Client: Which surface of the target does this binder cover?

Consultant: The target is a bacterial DUF5615 domain-containing protein. The binder covers a helical face, hydrophobic in the middle and charged at either end, along with a neighbouring loop and strand. All the structures and binding effects here come from computed models, not measurements.

Client: This is the target sequence: MRFYLDEDLSGKIAEIARGMGVDIITAHESGNVGSGDDVHLAFAANEGRCLVTRNRDHFVALTVKFLEQERPHAGVLIVPYTMPGDQFSLIARAIARYDNEHPEGISEYGLDYVSQVR

And this is the starting minibinder, 67 residues long: MSAAELRARKLRKAMILMRIALKIVAAEGIFDTEFPTIKLLLDTIRANSMEVYEEALRRKDEIRAAQ

Folding the sequences together gives this model.
């Protein structure tokens, strides 16, 4: 799968995940820092990238909006609150595990959770 | 767009939203803390399903009338 890391998640997660072979970019690397969440979601969809976020409720509401507007959407992957945002390696491994377990990726407008890893 | 195509599009939207709701419930395990988000999903499912539901009821009545 290809991923887009929400600006609220540290770019260190993307660096570690890329070291594990994950195709992931960040909002910072895409010049989208300070843009609204709808801009992040639209950019990710245009690139065929699943958006990775901790902001479940925001991105569910945006998924509903995009679905009703029939706008492209390449999926959302949730990092649950049980994974502290400063555990960069843990989050990176959870993304990499999800990528390995889902060779066909996530469905259009899909939402899923990373697997907890130790 | 045909009426059948419109109904299929609304049913697809409802199915997508239901799958999201199931993922949240399965992953979080507690409906109480997820209620506002689940409510948004369920209300939107209902809105998209109304025409399909009404057509299903009309089709049922047609089948019964043919018996």
């Amino acid at each position: 799968m290809r991923f887009y890391l929400d600006e609220d998640l540290s770019g260190k997660i993307a660096e570690i995940a890329r070291g594990m072979g994950v195709d992931i970019i960040t909002a910072h690397e895409s010049g989208n820092v300070g843009s609204g969440d709808d801009v992040h979601l639209a950019f990710a969809a245009n690139e065929g990238r699943c958006l990775v976020t901790r902001n479940r409720d925001h991105f569910v509401a945006l998924t509903v909006k995009f679905l009703e507007q029939e706008r492209p959407h390449a999926g959302v992957l949730i990092v649950p609150y049980t994974m502290p945002g400063d555990q960069f390696s843990l989050i990176a491994r959870a993304i990499a595990r999800y990528d390995n377990e889902h060779p066909e990726g996530i469905s259009e407008y899909g939402l899923d959770y990373v697997s907890q890893v130790r | 767009m045909s009426a059948a195509e419109l109904r299929a599009r609304k049913l697809r939207k409802a199915m997508i939203l239901m799958r999201i709701a199931l993922k949240i419930v399965a992953a979080e395990g507690i409906f109480d803390t997820e209620f506002p988000t689940i409510k948004l999903l369920l209300d939107t499912i209902r809105a998209n399903s109304m025409e399909v539901y009404e057509e299903a009821l009309r089709r049922k009545d047609e089948i019964r009338a043919a018996q």

What does N48K do?

Consultant: It ranks worse than the start, which remains the running best. Asn48, in the binder's second helix, only grazes target Glu68, whereas lysine forms a salt bridge with it. The pairing may not repay the cost of restraining and desolvating a flexible side chain.

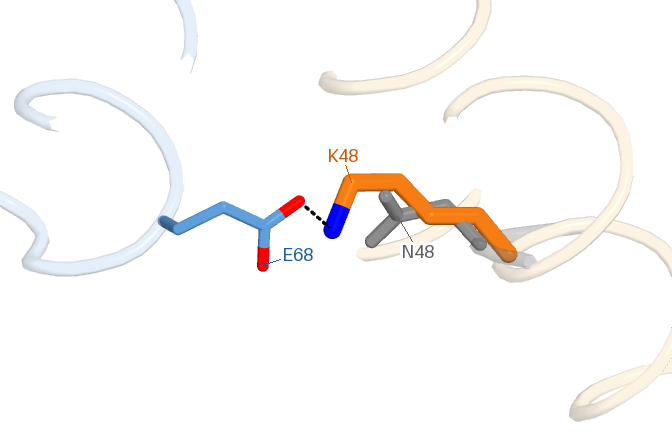
N48K beside target Glu68, with the old side chain gray, the new one orange and target residues blue. Each close-up shows one of several predicted models, with close polar atoms joined by dashes; only those that persist from model to model count as bonds in the text.

Client: How about A26K?

Consultant: Predicted affinity is about the same, so alanine stays. Neither residue at this first-helix position keeps a contact with the target.

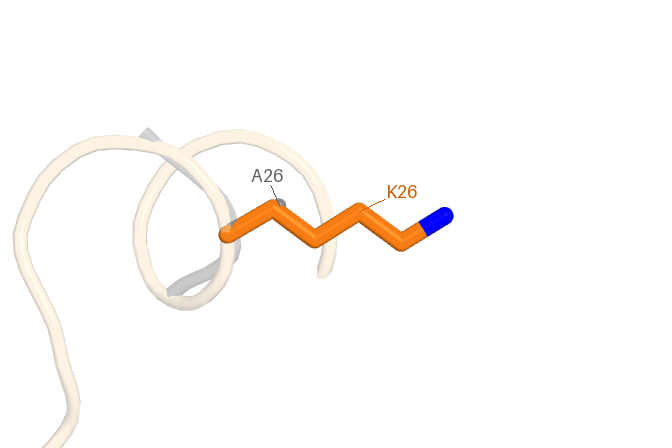
A26K, with no target residue near enough to draw.

Client: What happens with T37R?

Consultant: It scores far below the start and is dropped. Thr37, in the binder's second helix, hydrogen-bonds to target Asp57 and rests against Val60. Arginine holds neither contact, although its charge complements aspartate. Binder Leu40 also loses target Ala61 and Val64, and binder Glu28 its packing against target Tyr113. The long side chain probably cannot fit without shifting the interface.

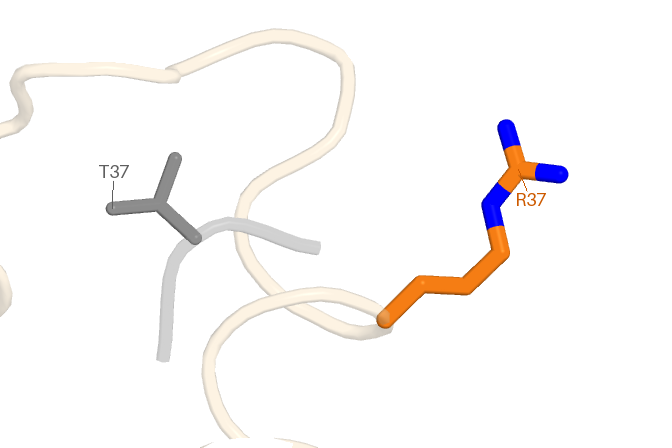
T37R, with the old binder overlaid on the new pose and no target residue within drawing range.

Client: And F35N?

Consultant: This design ranks better and becomes the running best. Phe35, in the binder loop before the second helix, has no stable partner, while asparagine hydrogen-bonds to target Asp57. Binder Thr37 gives up its own bond to that aspartate, but binder Leu17 gains contact with target Val64, and binder Lys23 with target Leu111. A compact hydrogen-bond donor seems to suit this acidic spot better than a nonpolar ring.

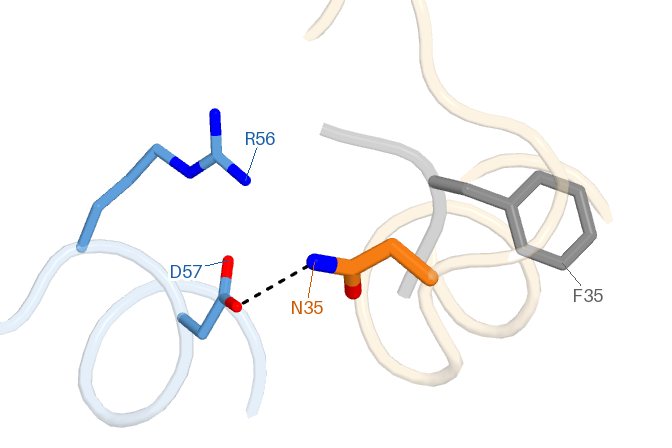
F35N near target Arg56 and Asp57, with the old binder overlaid on the new pose.

Client: With Asn35 in place, what does R12K do?

Consultant: It ranks level with the running best and is not kept. Arg12, in the binder's first helix, forms a salt bridge with target Glu108 that lysine does not maintain. That bridge apparently contributes little.

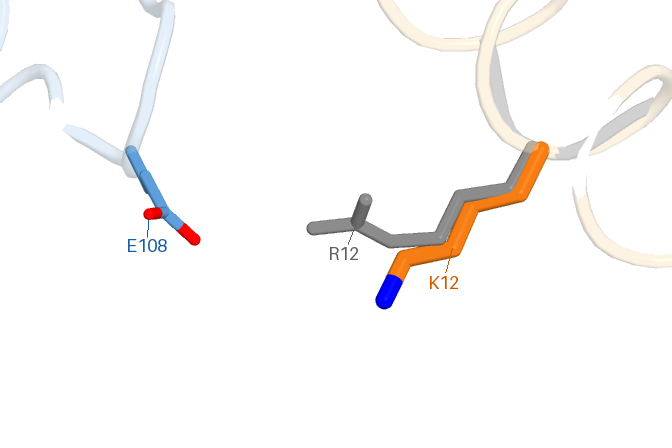
R12K and target Glu108.

Client: How does L17K fare?

Consultant: It is expected to be a much weaker binder, so leucine stays. From the binder's first helix, Leu17 lies against target Val64 and Leu67. Lysine keeps Leu67 and forms a salt bridge with target Glu68, but loses Val64. Elsewhere, binder Thr44, Leu40 and Lys23 lose target Val64, Ala61 and Leu111, respectively. Binder Lys13 gains a bridge to Glu68 and binder Ile16 reaches target Glu108, yet the likely cost of putting a charge on a hydrophobic patch outweighs these gains.

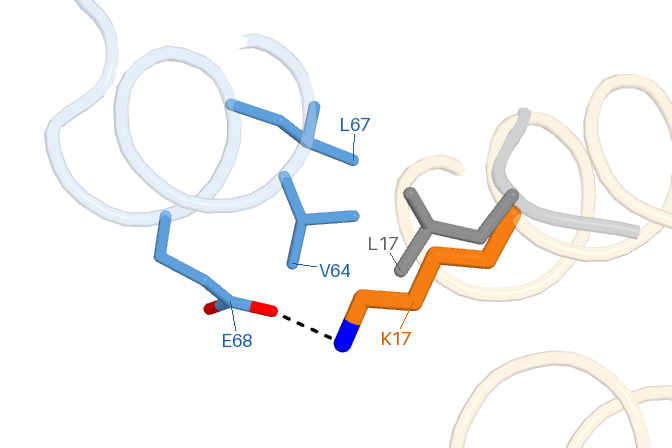
L17K among target Val64, Leu67 and Glu68.

Client: What about L41M?

Consultant: The ranking hardly moves, and leucine is retained. Either side chain reaches target Val60 from the second helix, so methionine looks like an adequate hydrophobic substitute, even though binder Lys23 slips off target Leu111.

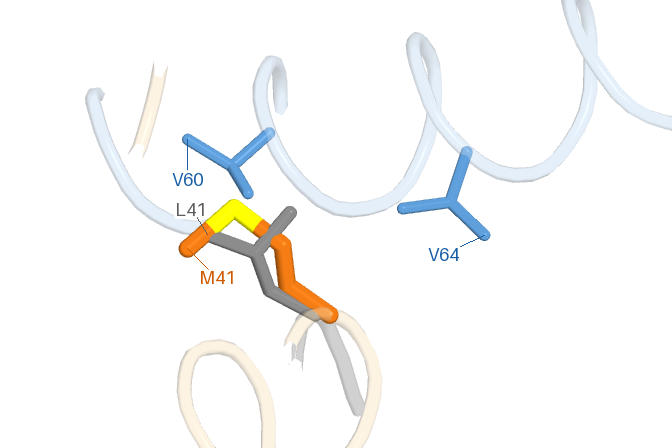
L41M with target Val60 and Val64.

Client: And I20V?

Consultant: It scores alongside the running best, which stands. The smaller valine still meets target Leu111 from the first helix. Binder Ile24 now touches that leucine too, perhaps making up for the lost bulk.

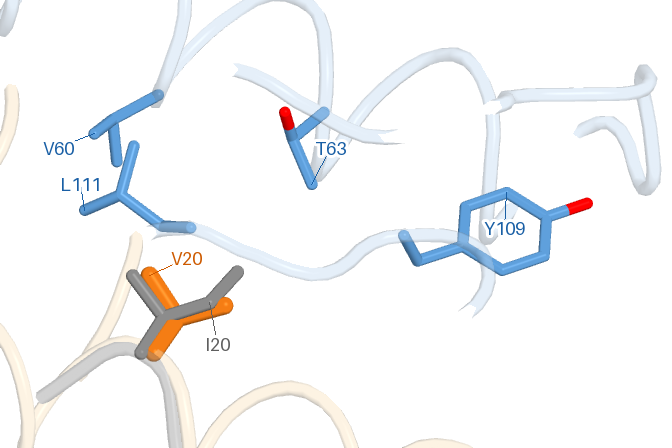
I20V with target Val60, Thr63, Tyr109 and Leu111.

Client: What does R64K do in the binder's third helix?

Consultant: It is expected neither to help nor to hurt, and is left out. The positive charge is preserved, and neither side chain engages the target consistently.

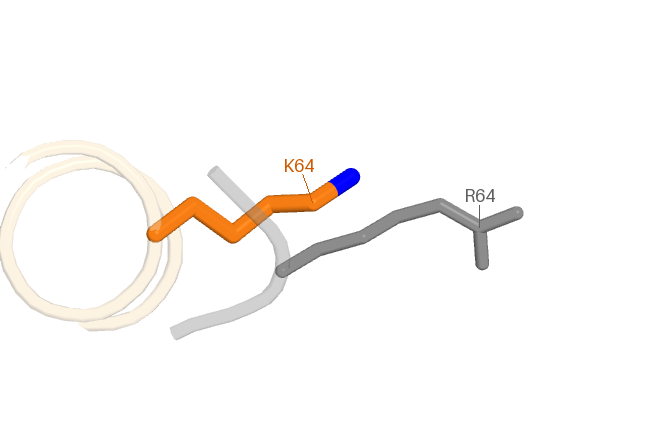
R64K, with no target residue close enough to show.

Client: How does N35H compare?

Consultant: Predicted affinity is essentially unchanged, so asparagine stays. Histidine preserves the loop's hydrogen bond to target Asp57 and also leans against that residue, while binder Leu17 loses target Val64. Either polar side chain appears able to serve the aspartate.

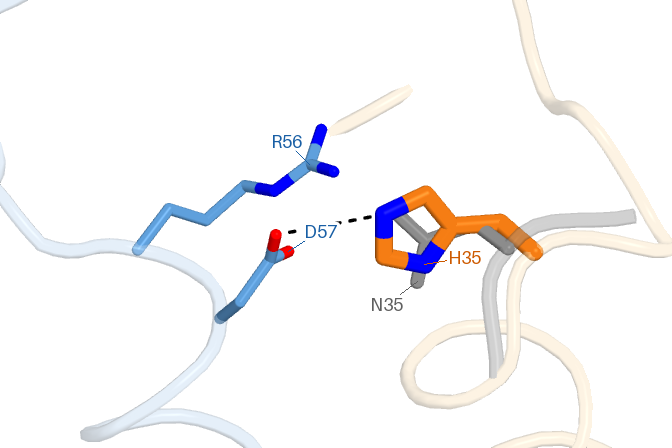
N35H beside target Arg56 and Asp57.

Client: What comes of I38T?

Consultant: It ranks about the same and is not adopted. Both isoleucine and threonine merely brush target Arg56 from the second helix, which may be why the added polarity matters so little.

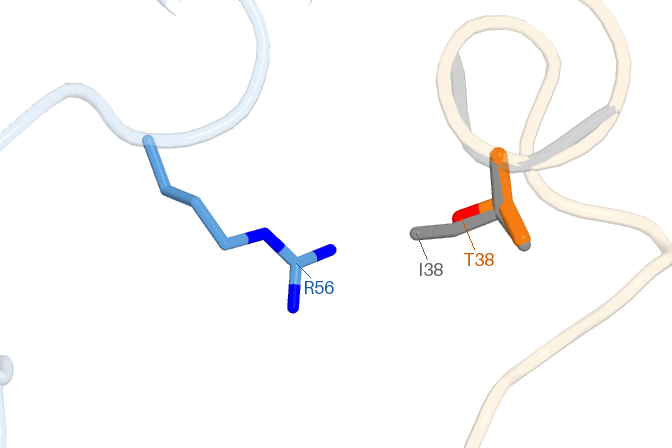
I38T and target Arg56.

Client: And N35Y?

Consultant: This mutation is expected to hurt, and the running best keeps Asn35. Tyrosine loses the hydrogen bond to target Asp57 and finds no lasting contact in its place. Histidine shows that a ring is tolerated, so the likely problem is geometry: tyrosine's hydroxyl may sit too far out, just as phenylalanine offers no donor at all.

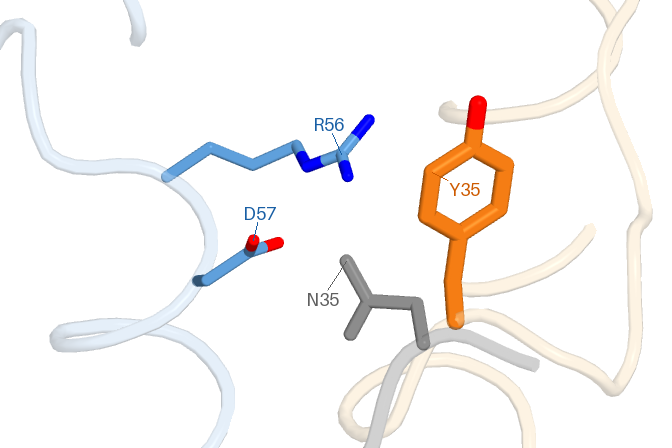
N35Y near target Arg56 and Asp57.

Client: What is the effect of A27H?

Consultant: The design ties with the running best and is set aside. Ala27, in the binder's first helix, touches target Tyr113. Histidine keeps that contact and adds target Pro80, but binder Glu28 loses its hydrogen bond and packing with Tyr113. The gain and losses may cancel.

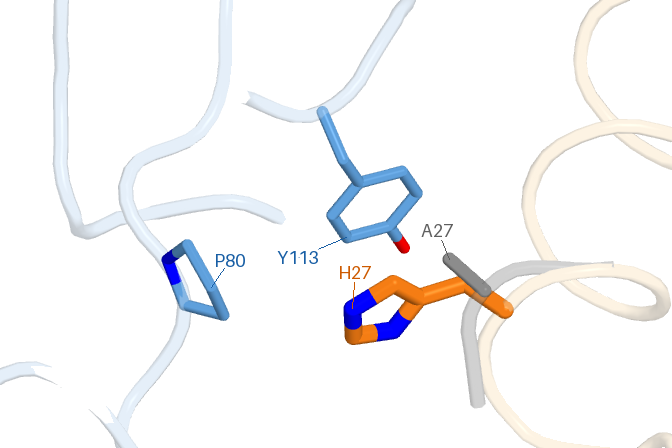
A27H with target Pro80 and Tyr113.

Client: And A27E, at the same position?

Consultant: It also scores about level, so alanine remains. Glutamate still lies against target Tyr113. Binder Lys23 moves from target Leu111 to Tyr113, while binder Ile20 and Ile24 pick up target Val60 and Leu111, respectively. This rearrangement brings no clear predicted benefit.

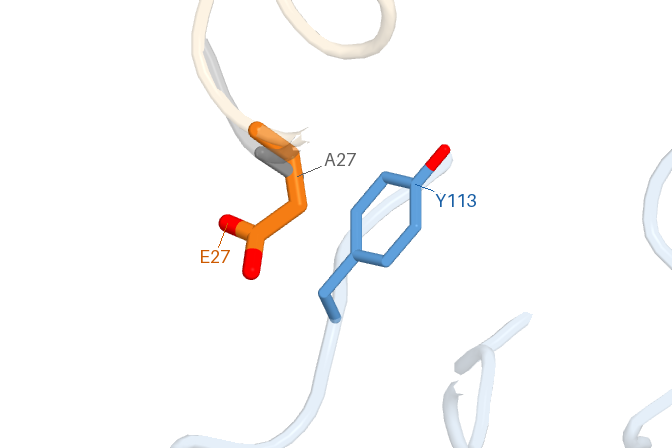
A27E beside target Tyr113.

Client: How does L11R do?

Consultant: Predicted affinity is higher, and this becomes the running best, carrying L11R/F35N. Neither leucine nor arginine at this first-helix position has a persistent target contact, and the only other change is that binder Lys23 loses target Leu111. The contacts therefore do not explain the result. Arginine might suit an exposed position or the target's nearby acidic surface, but that is conjecture.

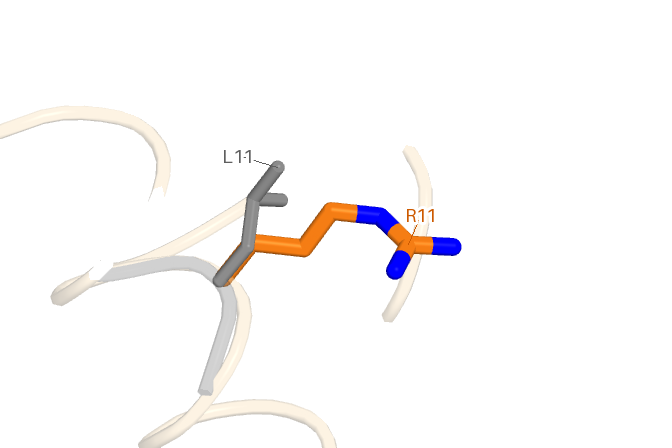
L11R, with no target residue near enough to appear.

Client: On that background, what about K13Y?

Consultant: It ranks much the same, and lysine stays. Both residues reach target Leu67 from the first helix, with tyrosine exchanging the salt bridge to target Glu70 for a hydrogen bond. Binder Leu41 gains target Val60 as binder Leu40 loses target Val64. A nonpolar body with a polar tip seems sufficient in either form.

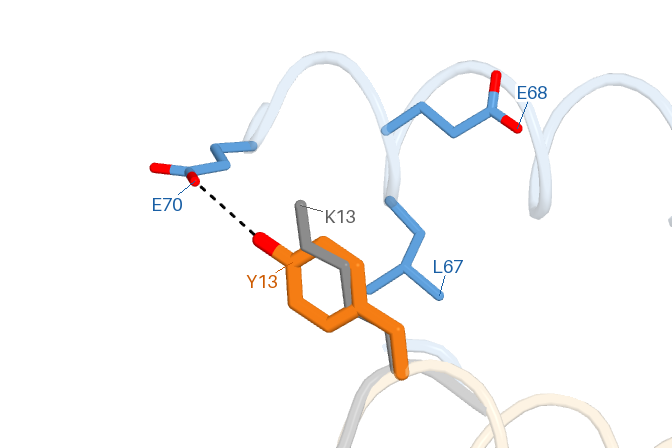
K13Y with target Leu67, Glu68 and Glu70.

Client: What does I16F do?

Consultant: It scores neither above nor below the running best to any clear degree, and is not kept. Like isoleucine, phenylalanine sits against target Leu67 and Tyr109, suggesting room for a larger hydrophobic group on this part of the first helix. Binder Ile20 gains target Thr63, and binder Leu40 loses target Val64.

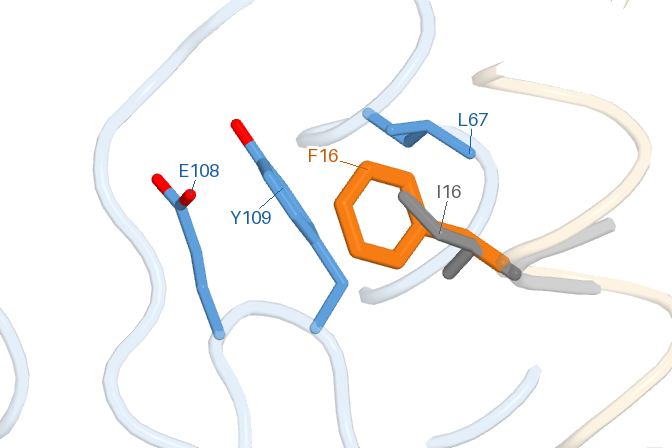
I16F with target Leu67, Glu108 and Tyr109.

Client: Which design is best overall?

Consultant: The L11R/F35N variant, which ranks far better than the start and has a confidently predicted interface. Its sequence is: MSAAELRARKRRKAMILMRIALKIVAAEGIFDTENPTIKLLLDTIRANSMEVYEEALRRKDEIRAAQ

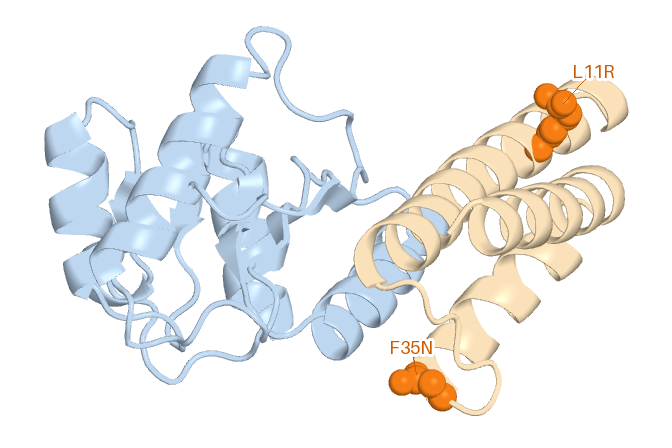
The whole L11R/F35N complex, with the target pale blue, the binder pale orange and the side chains that differ from the start as orange spheres.

Client: So what does this target want from a binder?

Consultant: The predictions favor a hydrophobic centre supplied by two helices. On the first, binder Ile16, Leu17 and Ile20 cover target Val64, Leu67, Tyr109 and Leu111. On the second, binder Thr37, Leu40 and Thr44 cover target Val60, Ala61 and Val64. Hydrophobic replacements are tolerated at binder positions 16, 20 and 41, while position 17 appears to need a nonpolar side chain and position 37 a compact one.

Around that centre, they favor a short hydrogen-bond donor, asparagine or histidine, at binder position 35 to meet target Asp57. The modelled rim also pairs binder Arg9 and Lys13 with target Glu70, binder Lys23 with target Asp112, and binder Glu28 with target Arg56 and Tyr113, though tyrosine serves equally at position 13 and the others are not varied. Away from the contacts, arginine is favored over leucine at binder position 11.

The predictions argue against lysine at binder position 17, arginine at 37, phenylalanine or tyrosine at 35, and lysine at 48. An extra salt bridge is no guarantee of higher predicted affinity, since both designs that add bridging to target Glu68 rank worse.